A lone tryptophan, set between an aspartate and a glutamate on a β-strand, marked the binding site on the target, an ArsR family transcriptional regulator. The binder was a nanobody (VHH) of 120 residues. All structures and outcomes were computed, so they describe predicted interface quality without experimental support.

Target sequence: MATLRERQGFRERVLTALYEATEGNRLLGVPGRKLRNDLRIPEDDLAAACTYLAGEGLITVDWEPGNTPSMVSLTHQGIRRMETEEEERG

Starting nanobody: QLQLVESGGGLVQAGGSMRLSCAASGTISNYIVGWHRQAPGKQRELVARIASSYTWLDDSVKGRFTISRDNTKNTVYLQMNSLKVEDTAVYYCAARPADSPVSFGESGYWGQGTQVTVSS

In silico complex, binder last:
């Protein structure tokens, strides 16, 4: 079972991976299998991170039956969050 | 309420081609449309997705299938080439609003499905 710190990290890694792959184009998506394999996040932890981020309105998730998202994309708010964080880092 | 009707399925020999159509009862330009398939005894899977002009195809069909949209007819097509016995399934189209954070299954509109059977 992932710790709170690990769960928070998974969320950030998912957002970052989506932003890098789509370059802020919310119409593009990343297959859930690719996210899991690229990020090396366990399936249940990826599902939890995506559920949280969708609940925050930062991503859109198309779920397959079972616990793997089929497609994940950023919402406009997810893009704004990533771009605001980049501006604050300087 | 959006209604979707699939057509174009049937029996085809391996190596053959077939085009499926998903006709919508209204404007679908602001929707993401996905083609899903479900083989006997297996879970439904997304195989193709179109959002505006952006398309995605699952690795199992990439290079063989193409998804496209005709906004004047409110219709999305799945062109299937080099068909394999493994492509045998009921094919469903589904649509959901592009800005929704929820899945096809939670808030999407679904067609009734069209059978595709590929014989060896």
């Amino acid at each position: 079972m992932a710790t709170l710190r690990e769960r928070q990290g998974f969320r950030e890694r998912v957002l970052t991976a989506l932003y890098e792959a789509t370059e802020g184009n919310r119409l593009l998506g990343v297959p859930g299998r690719k996210l899991r394999n690229d990020l090396r996040i366990p399936e249940d932890d990826l599902a939890a991170a995506c559920t949280y981020l969708a609940g925050e309105g930062l991503i859109t998730v198309d779920w397959e039956p079972g616990n793997t998202p089929s497609m994940v994309s950023l919402t406009h708010q997810g893009i704004r969050r990533m771009e605001t964080e980049e501006e604050e880092r300087g | 309420q959006l209604q979707l009707v699939e057509s174009g399925g049937g029996l085809v020999q391996a190596g053959g081609s077939m085009r499926l159509s998903c006709a919508a009862s209204g404007t679908i330009s602001n929707y993401i449309v996905g083609w899903h398939r479900q083989a006997p005894g297996k879970q439904r899977e997304l195989v193709a997705r179109i959002a505006s002009s952006y398309t995605w195809l699952d690795d199992s069909v990439k290079g063989r299938f193409t998804i496209s949209r005709d906004n004047t007819k409110n219709t999305v097509y799945l062109q299937m080439n080099s068909l394999k016995v493994e492509d045998t399934a009921v094919y469903y189209c589904a649509a959901r609003p592009a800005d929704s954070p929820v899945s096809f299954g939670e808030s999407g509109y679904w067609g009734q499905g069209t059978q595709v059977t590929v014989s060896s």

Numbering ran sequentially along each chain and followed no antibody scheme. In the starting model, the nanobody's CDR2 lay against target Asn25, Leu27, Leu28, Pro31, Arg33 and Met71, while CDR3 met target Thr60 and Asp62. Framework residues Gln43 and Leu46 rested on target Pro65 and Met71, respectively. A script chose the swaps and applied them to the best nanobody so far, called the working design.

## Design 1

Tyr54Ala + Arg96Gln was expected to hurt binding and was not kept. Binder Tyr54 in CDR2 had hydrogen-bonded to target Asn25 and covered Leu27 and Leu28, while binder Arg96 in CDR3 had formed a salt bridge with target Asp62. The variant could not be placed reliably, plausibly because alanine lacked the ring and hydroxyl and glutamine lacked the charge.

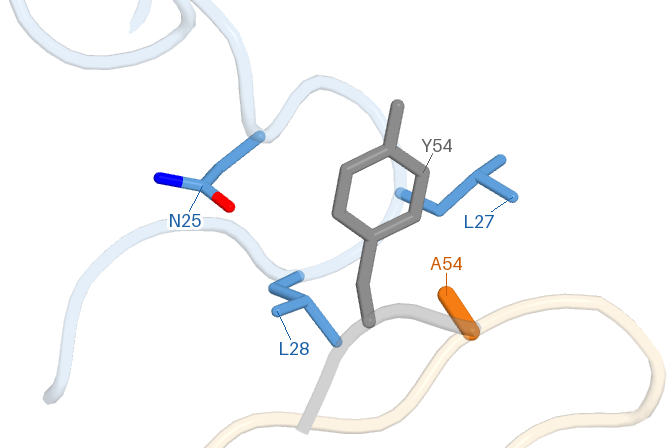
Tyr54Ala beside target Asn25, Leu27 and Leu28, with the old side chain in gray, the new one in orange and target residues in blue. Dashes in these pictures mark polar contacts in a single prediction; the text follows the consensus of the predictions, so the two can differ.

## Design 2

Ser52Leu + Ala98Ile was expected to make little difference, so the starting sequence remained the working design. Binder Ser52 and Ala98 had only grazed target Leu27 and Arg26, respectively. Both larger side chains settled against Leu27, and the Ile98 backbone hydrogen-bonded to Arg26. The contacts did not explain why these additions brought no gain.

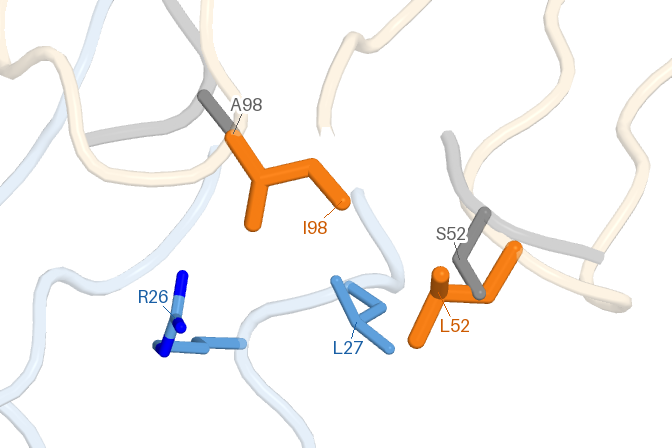
Ser52Leu + Ala98Ile near target Arg26 and Leu27.

## Design 3

The swaps Trp56Met + Ala98Trp were predicted to hurt and were discarded. Binder Trp56 in CDR2 had lain across target Pro31 and Met71, a nonpolar surface suited to a broad ring. No dependable complex emerged. Methionine may have covered that surface poorly, or tryptophan at binder position 98 may have crowded the loop around target Arg26.

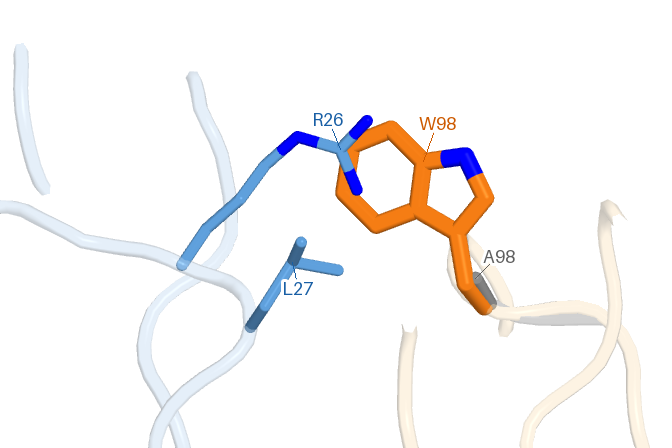
Ala98Trp, overlaid on the earlier pose, beside target Arg26 and Leu27.

## Design 4

With Arg49Asn + Pro101Gln, binding was expected to suffer, and the working design stood. Binder Arg49 in CDR2 had hydrogen-bonded to the backbone of target Leu27 and leaned on Met71, whereas binder Pro101 in CDR3 had merely brushed target Ala54 and Ile59 through Val61. The new pose was uncertain, but asparagine was probably too short to reproduce the arginine's contacts.

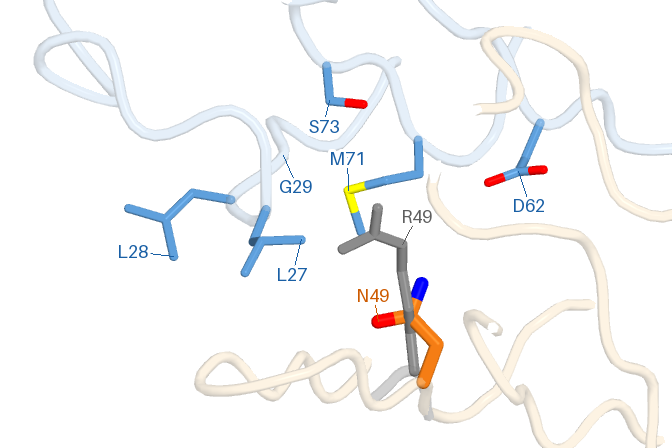
Arg49Asn, overlaid on the earlier pose, with target Leu27, Asp62, Met71 and Ser73.

## Design 5

Arg96Lys + Ser103Thr was expected to hurt and was dropped. Both original CDR3 residues had engaged target Asp62, arginine through a salt bridge and serine through packing. No trustworthy pose was found. Lysine retained the charge but not the flat guanidinium group that pairs well with a carboxylate, although threonine's added methyl could also have interfered.

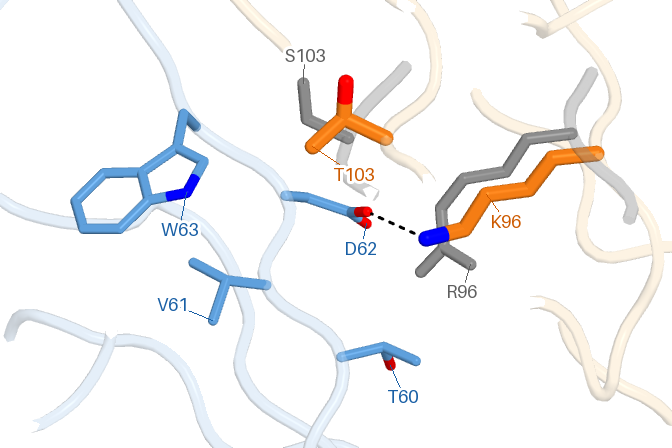
Arg96Lys + Ser103Thr along target Thr60, Val61, Asp62 and Trp63.

## Design 6

Introducing Ser52Lys + Tyr54Arg was predicted to hurt, and neither swap was retained. Binder Ser52 had skimmed target Leu27, next to the contacts of binder Tyr54 with target Asn25, Leu27 and Leu28. The variant had no well-defined placement. Long, positively charged side chains were presumably a poor match for this leucine patch, particularly with target Arg26 nearby.

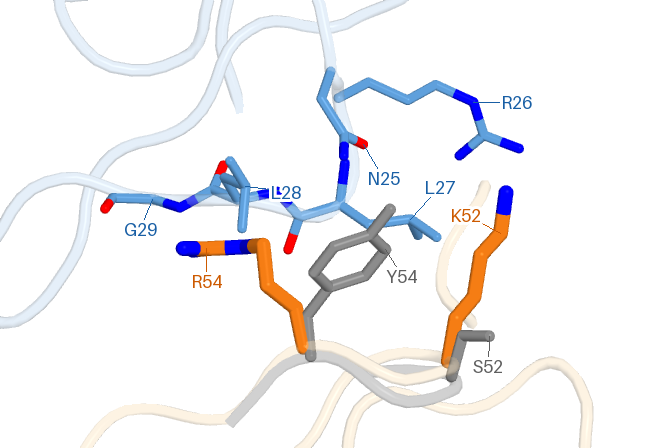
Ser52Lys + Tyr54Arg, overlaid on the earlier pose, beside target Asn25 through Gly29.

## Design 7

For Arg49Lys + Tyr54Phe, weaker binding was expected, leaving the working design unchanged. Phenylalanine lacked the hydroxyl available to binder Tyr54 for bonding with target Asn25, and lysine may not have reached the target Leu27 backbone as binder Arg49 had. With no reliable model of the complex, either change could have been responsible.

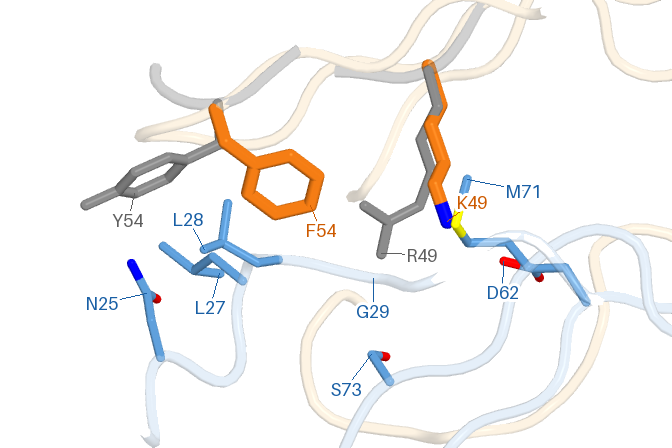
Arg49Lys + Tyr54Phe, overlaid on the earlier pose, with target Asn25, Leu27, Leu28, Asp62 and Met71.

## Design 8

Asp58Thr + Arg96Lys was expected to hurt and was set aside. Binder Asp58 in CDR2 had formed a salt bridge with target Arg33, as binder Arg96 had with target Asp62. Removing the charge from one pair and altering the geometry of the other may explain why no credible pose resulted.

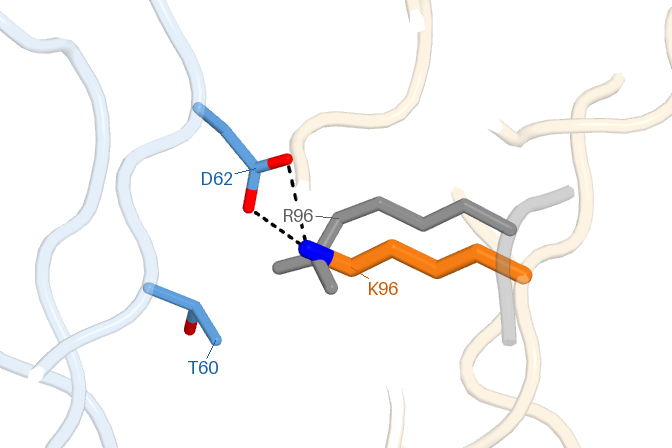
Arg96Lys near target Thr60 and Asp62.

## Design 9

The swaps Pro101Thr + Glu106Pro were expected to help, and this variant became the working design. Binder Glu106 had made no lasting contact, whereas Pro106 nestled against target Trp63 and Pro65. Binder Thr101 stayed peripheral, like the proline before it, grazing target Thr60 and Thr75.

Elsewhere, framework His36 gained packing and a hydrogen bond with target Glu64, and binder Ser103 bonded to the target Val61 backbone. Binder Gln43 left target Pro65, and binder Ser100 lost its backbone bond to target Thr60. Moving a proline along CDR3 may have reshaped the loop while presenting a nonpolar ring to the tryptophan, but neither swap was tested alone.

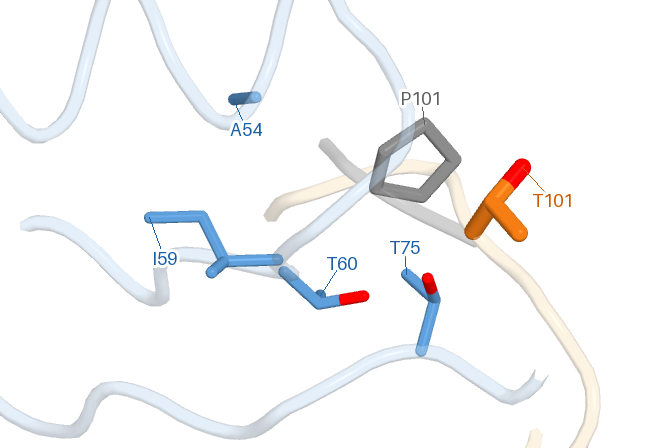
Pro101Thr among target Ala54, Ile59, Thr60 and Thr75.

## Design 10

On the new working design, Tyr54Ala + Ala98Val was predicted to hurt and was not adopted. Binder Ala54 lost the tyrosine's hydrogen bond to target Asn25 and scarcely reached Leu27 and Leu28. Binder Val98, like alanine, only skimmed target Arg26 and Leu27. Binder Asp99 gained a salt bridge with target Arg26, while binder Ser103 stopped packing against target Val61. Loss of the tyrosine seemed the likelier cause.

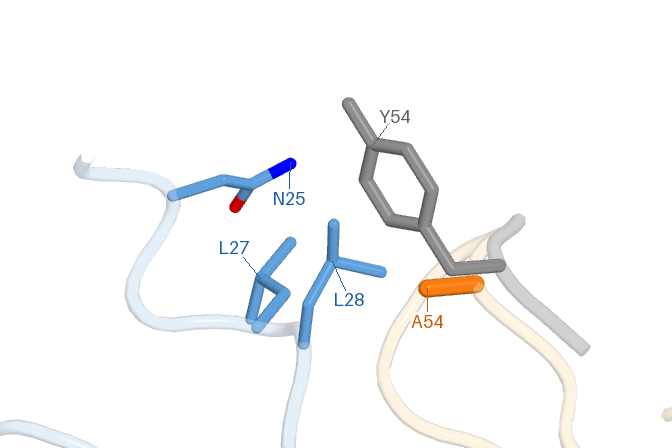
Tyr54Ala facing target Asn25, Leu27 and Leu28.

## Design 11

Ala98Ile + Phe104Arg was expected to help and was carried forward. Binder Ile98 packed against target Leu27, which alanine had hardly reached. Binder Phe104 had shared a backbone hydrogen bond with target Trp63, but Arg104 lay only loosely near Trp63 and Asn67.

Binder Arg49 gained a salt bridge with target Asp62 and a hydrogen bond to Ser73, and binder Arg96 bonded to target Thr60. Binder Ser103 lost its hold on target Val61. Because Ala98Ile had also appeared in the neutral Design 2, the benefit may have depended on this wider rearrangement as well as on nonpolar packing.

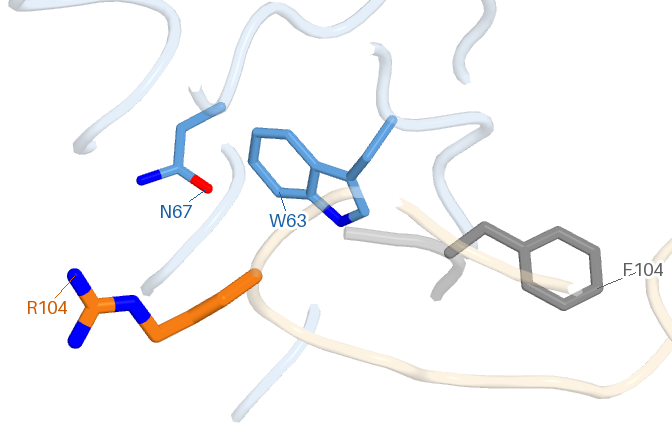
Phe104Arg near target Trp63 and Asn67, with the old binder overlaid on the new pose.

## Design 12

Tyr54Arg + Pro106Arg was expected to hurt severely and was rejected. Binder Tyr54 had bonded to target Asn25 and covered Leu27 and Leu28, and binder Pro106 had rested on target Pro65. The variant found no convincing pose, perhaps because flexible, charged side chains replaced rings at both of these largely nonpolar patches.

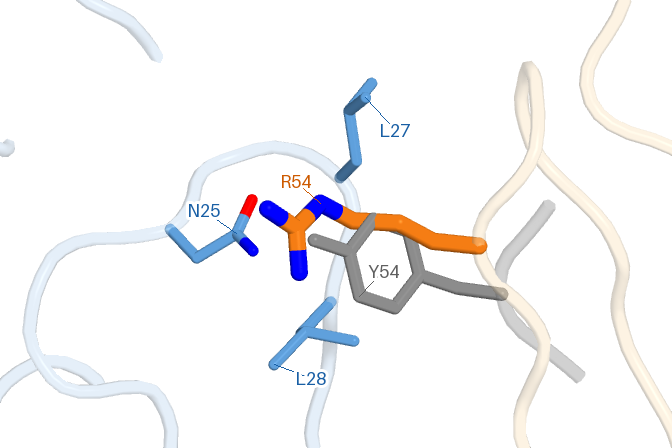
Tyr54Arg beside target Asn25, Leu27 and Leu28.

## Design 13

With Ile98Ser + Pro106Tyr, a large loss of binding was predicted, and the working design stood. Binder Ile98 and Pro106 had fitted against target Leu27 and Pro65, respectively, and the new complex could not be modelled with confidence. Serine probably offered too little nonpolar surface, while tyrosine added bulk and removed proline's restraint on the loop.

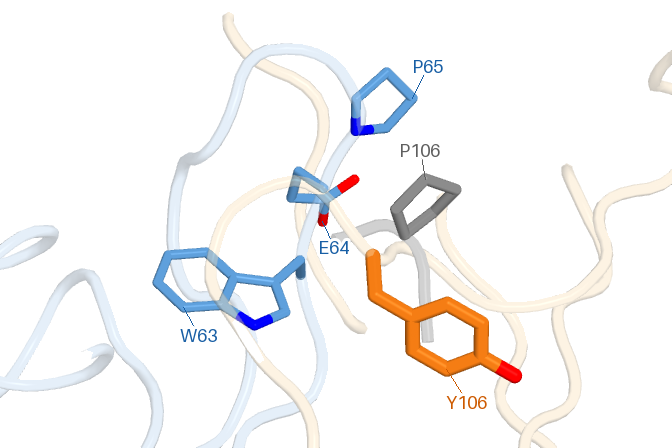
Pro106Tyr beside target Trp63, Glu64 and Pro65.

## Design 14

The pair Thr101Tyr + Ser103Leu was expected to hurt and was not kept. Binder Tyr101 packed against target Ala54 and Thr60, which threonine had only brushed. Binder Leu103 stayed on target Ala54 and made a backbone hydrogen bond to Trp63, but gave up the serine's packing and backbone bond with target Thr51. Binder Ser107 also stopped packing against target Trp63. The added bulk may have displaced CDR3 from a better fit.

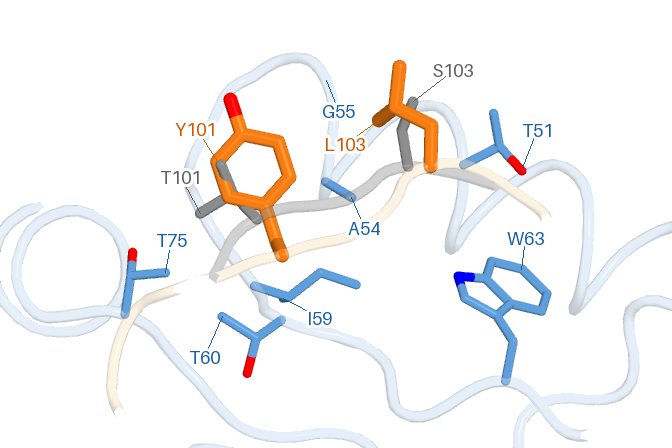
Thr101Tyr + Ser103Leu among target Thr51, Ala54, Thr60 and Trp63.

## Design 15

Arg96Lys + Asp99Gln was predicted to hurt greatly and was discarded. Binder Arg96 had combined a salt bridge to target Asp62 with a hydrogen bond to Thr60, and binder Asp99 had paired with target Arg26. No reliable pose remained. Lysine was probably less able to span both of the arginine's partners, and neutral glutamine could not form a salt bridge.

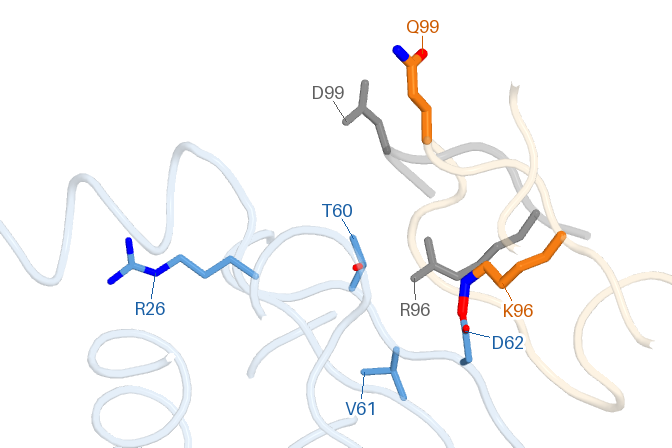
Arg96Lys + Asp99Gln with target Arg26, Thr60, Val61 and Asp62.

## Design 16

Introducing Gly105Tyr + Ser107Gly was expected to hurt, so the working design was unchanged. The backbone of binder Gly105 had bonded to target Asn67, while binder Ser107 had bonded to the backbone of target Val61 and Trp63 and packed against the tryptophan. Neither replacement kept a steady contact. Backbone bonds from binder Val102 to target Trp63 and from binder Ser103 to target Thr51 also vanished, as did that serine's packing on target Ala54. The spread of these losses suggested that CDR3 had loosened.

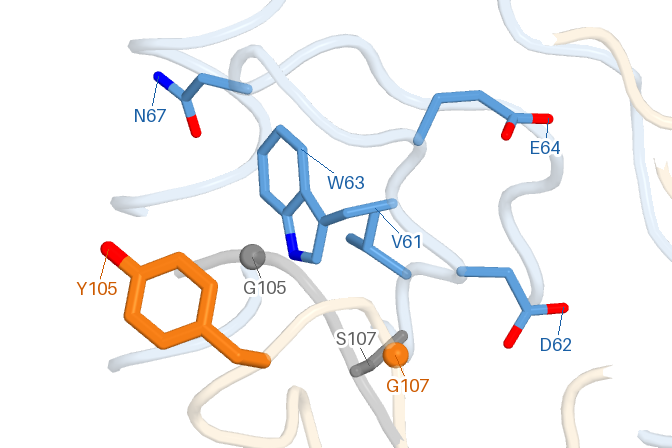
Gly105Tyr + Ser107Gly along target Val61 through Glu64 and Asn67.

## Design 17

For Arg96Ser + Arg104Lys, much weaker binding was expected, and both swaps were dropped. The variant could not be placed with any certainty. Binder Arg104 had only grazed target Trp63 and Asn67, so the likelier cause lay at binder position 96, where serine lacked the reach and charge that arginine had brought to target Thr60 and Asp62.

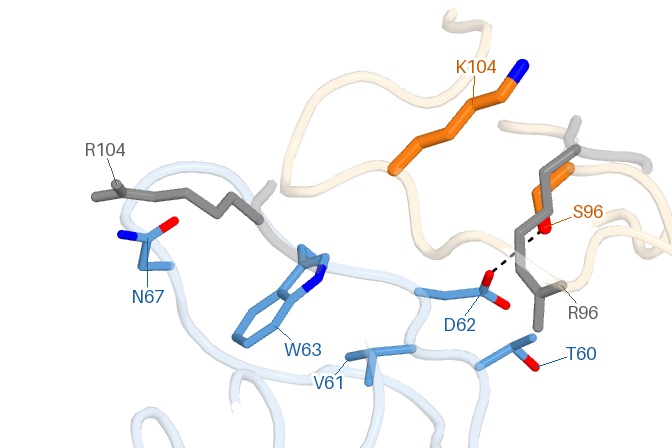
Arg96Ser + Arg104Lys with target Thr60, Asp62, Trp63 and Asn67.

## Design 18

Pro97Leu + Gly105Tyr was expected to help and entered the working design. Binder Tyr105 kept the glycine's backbone bond to target Asn67 and spread over Trp63, Glu64, Pro65 and Asn67. Binder position 97 had no persistent contact before or after. Binder Arg96 and Thr101 gained packing on target Val61 and Gly57, respectively, while binder Ser103 left target Ala54 and binder Pro106 and Trp110 left target Pro65.

The same tyrosine had made no steady contact in Design 16. Its fit here may have required binder Ser107, a loop shape permitted by Leu97, or both.

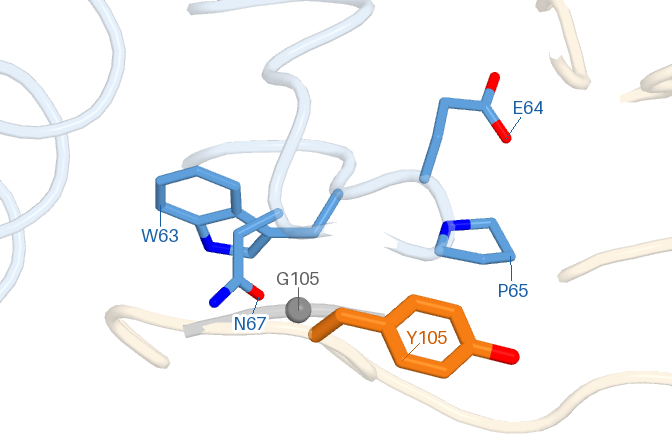
Gly105Tyr beside target Trp63, Glu64, Pro65 and Asn67.

## The resulting nanobody

Design 18 was the best overall and was predicted to bind far better than the start, with a confidently modelled interface. It carried Pro97Leu + Ala98Ile + Pro101Thr + Phe104Arg + Gly105Tyr + Glu106Pro, all in CDR3.

Final nanobody: QLQLVESGGGLVQAGGSMRLSCAASGTISNYIVGWHRQAPGKQRELVARIASSYTWLDDSVKGRFTISRDNTKNTVYLQMNSLKVEDTAVYYCAARLIDSTVSRYPSGYWGQGTQVTVSS

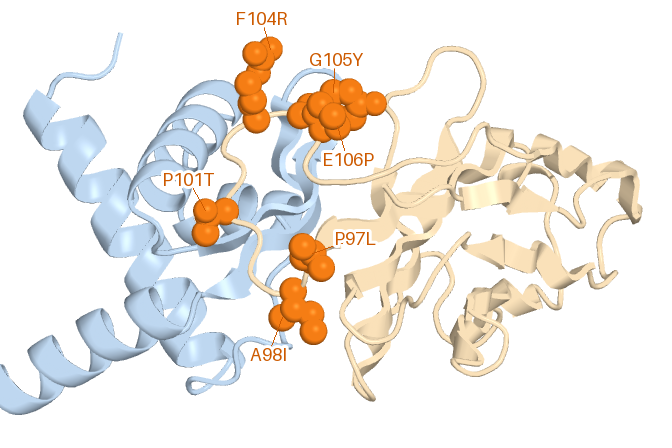
The whole final complex, with the target in pale blue, the binder in pale orange and the side chains that differ from the start as orange spheres.

## What the predictions favored

At the target's Asn25 to Leu28 loop, the predictions favored nonpolar cover edged with hydrogen bonds, supplied by binder Tyr54, Ala51 and Ile98. Binder Trp56 extended that cover to target Pro31 and Met71. Target Asp62 was met by binder Arg49 and Arg96, each also hydrogen-bonding nearby, while binder Asp58 and Asp99 paired with target Arg33 and Arg26.

Around target Trp63, the favored CDR3 combined an aromatic ring at position 105, a small hydroxyl side chain at 107 and proline at 106, with backbone hydrogen bonds from Val102 and Ser103. Framework His36, Arg44 and Leu46 completed the interface around target Glu64.

The predictions argued against replacing binder Tyr54, Arg49 or Arg96, even with similar residues. Designs also fared worse when they lost binder Trp56, Asp58, Asp99 or Ser107, enlarged positions 101 and 103 together, or put arginine or tyrosine in place of Pro106. Because swaps always came in pairs, these preferences remained inferences, best supported at binder positions 54 and 96, where every design lacking the tyrosine or the arginine was expected to bind less well.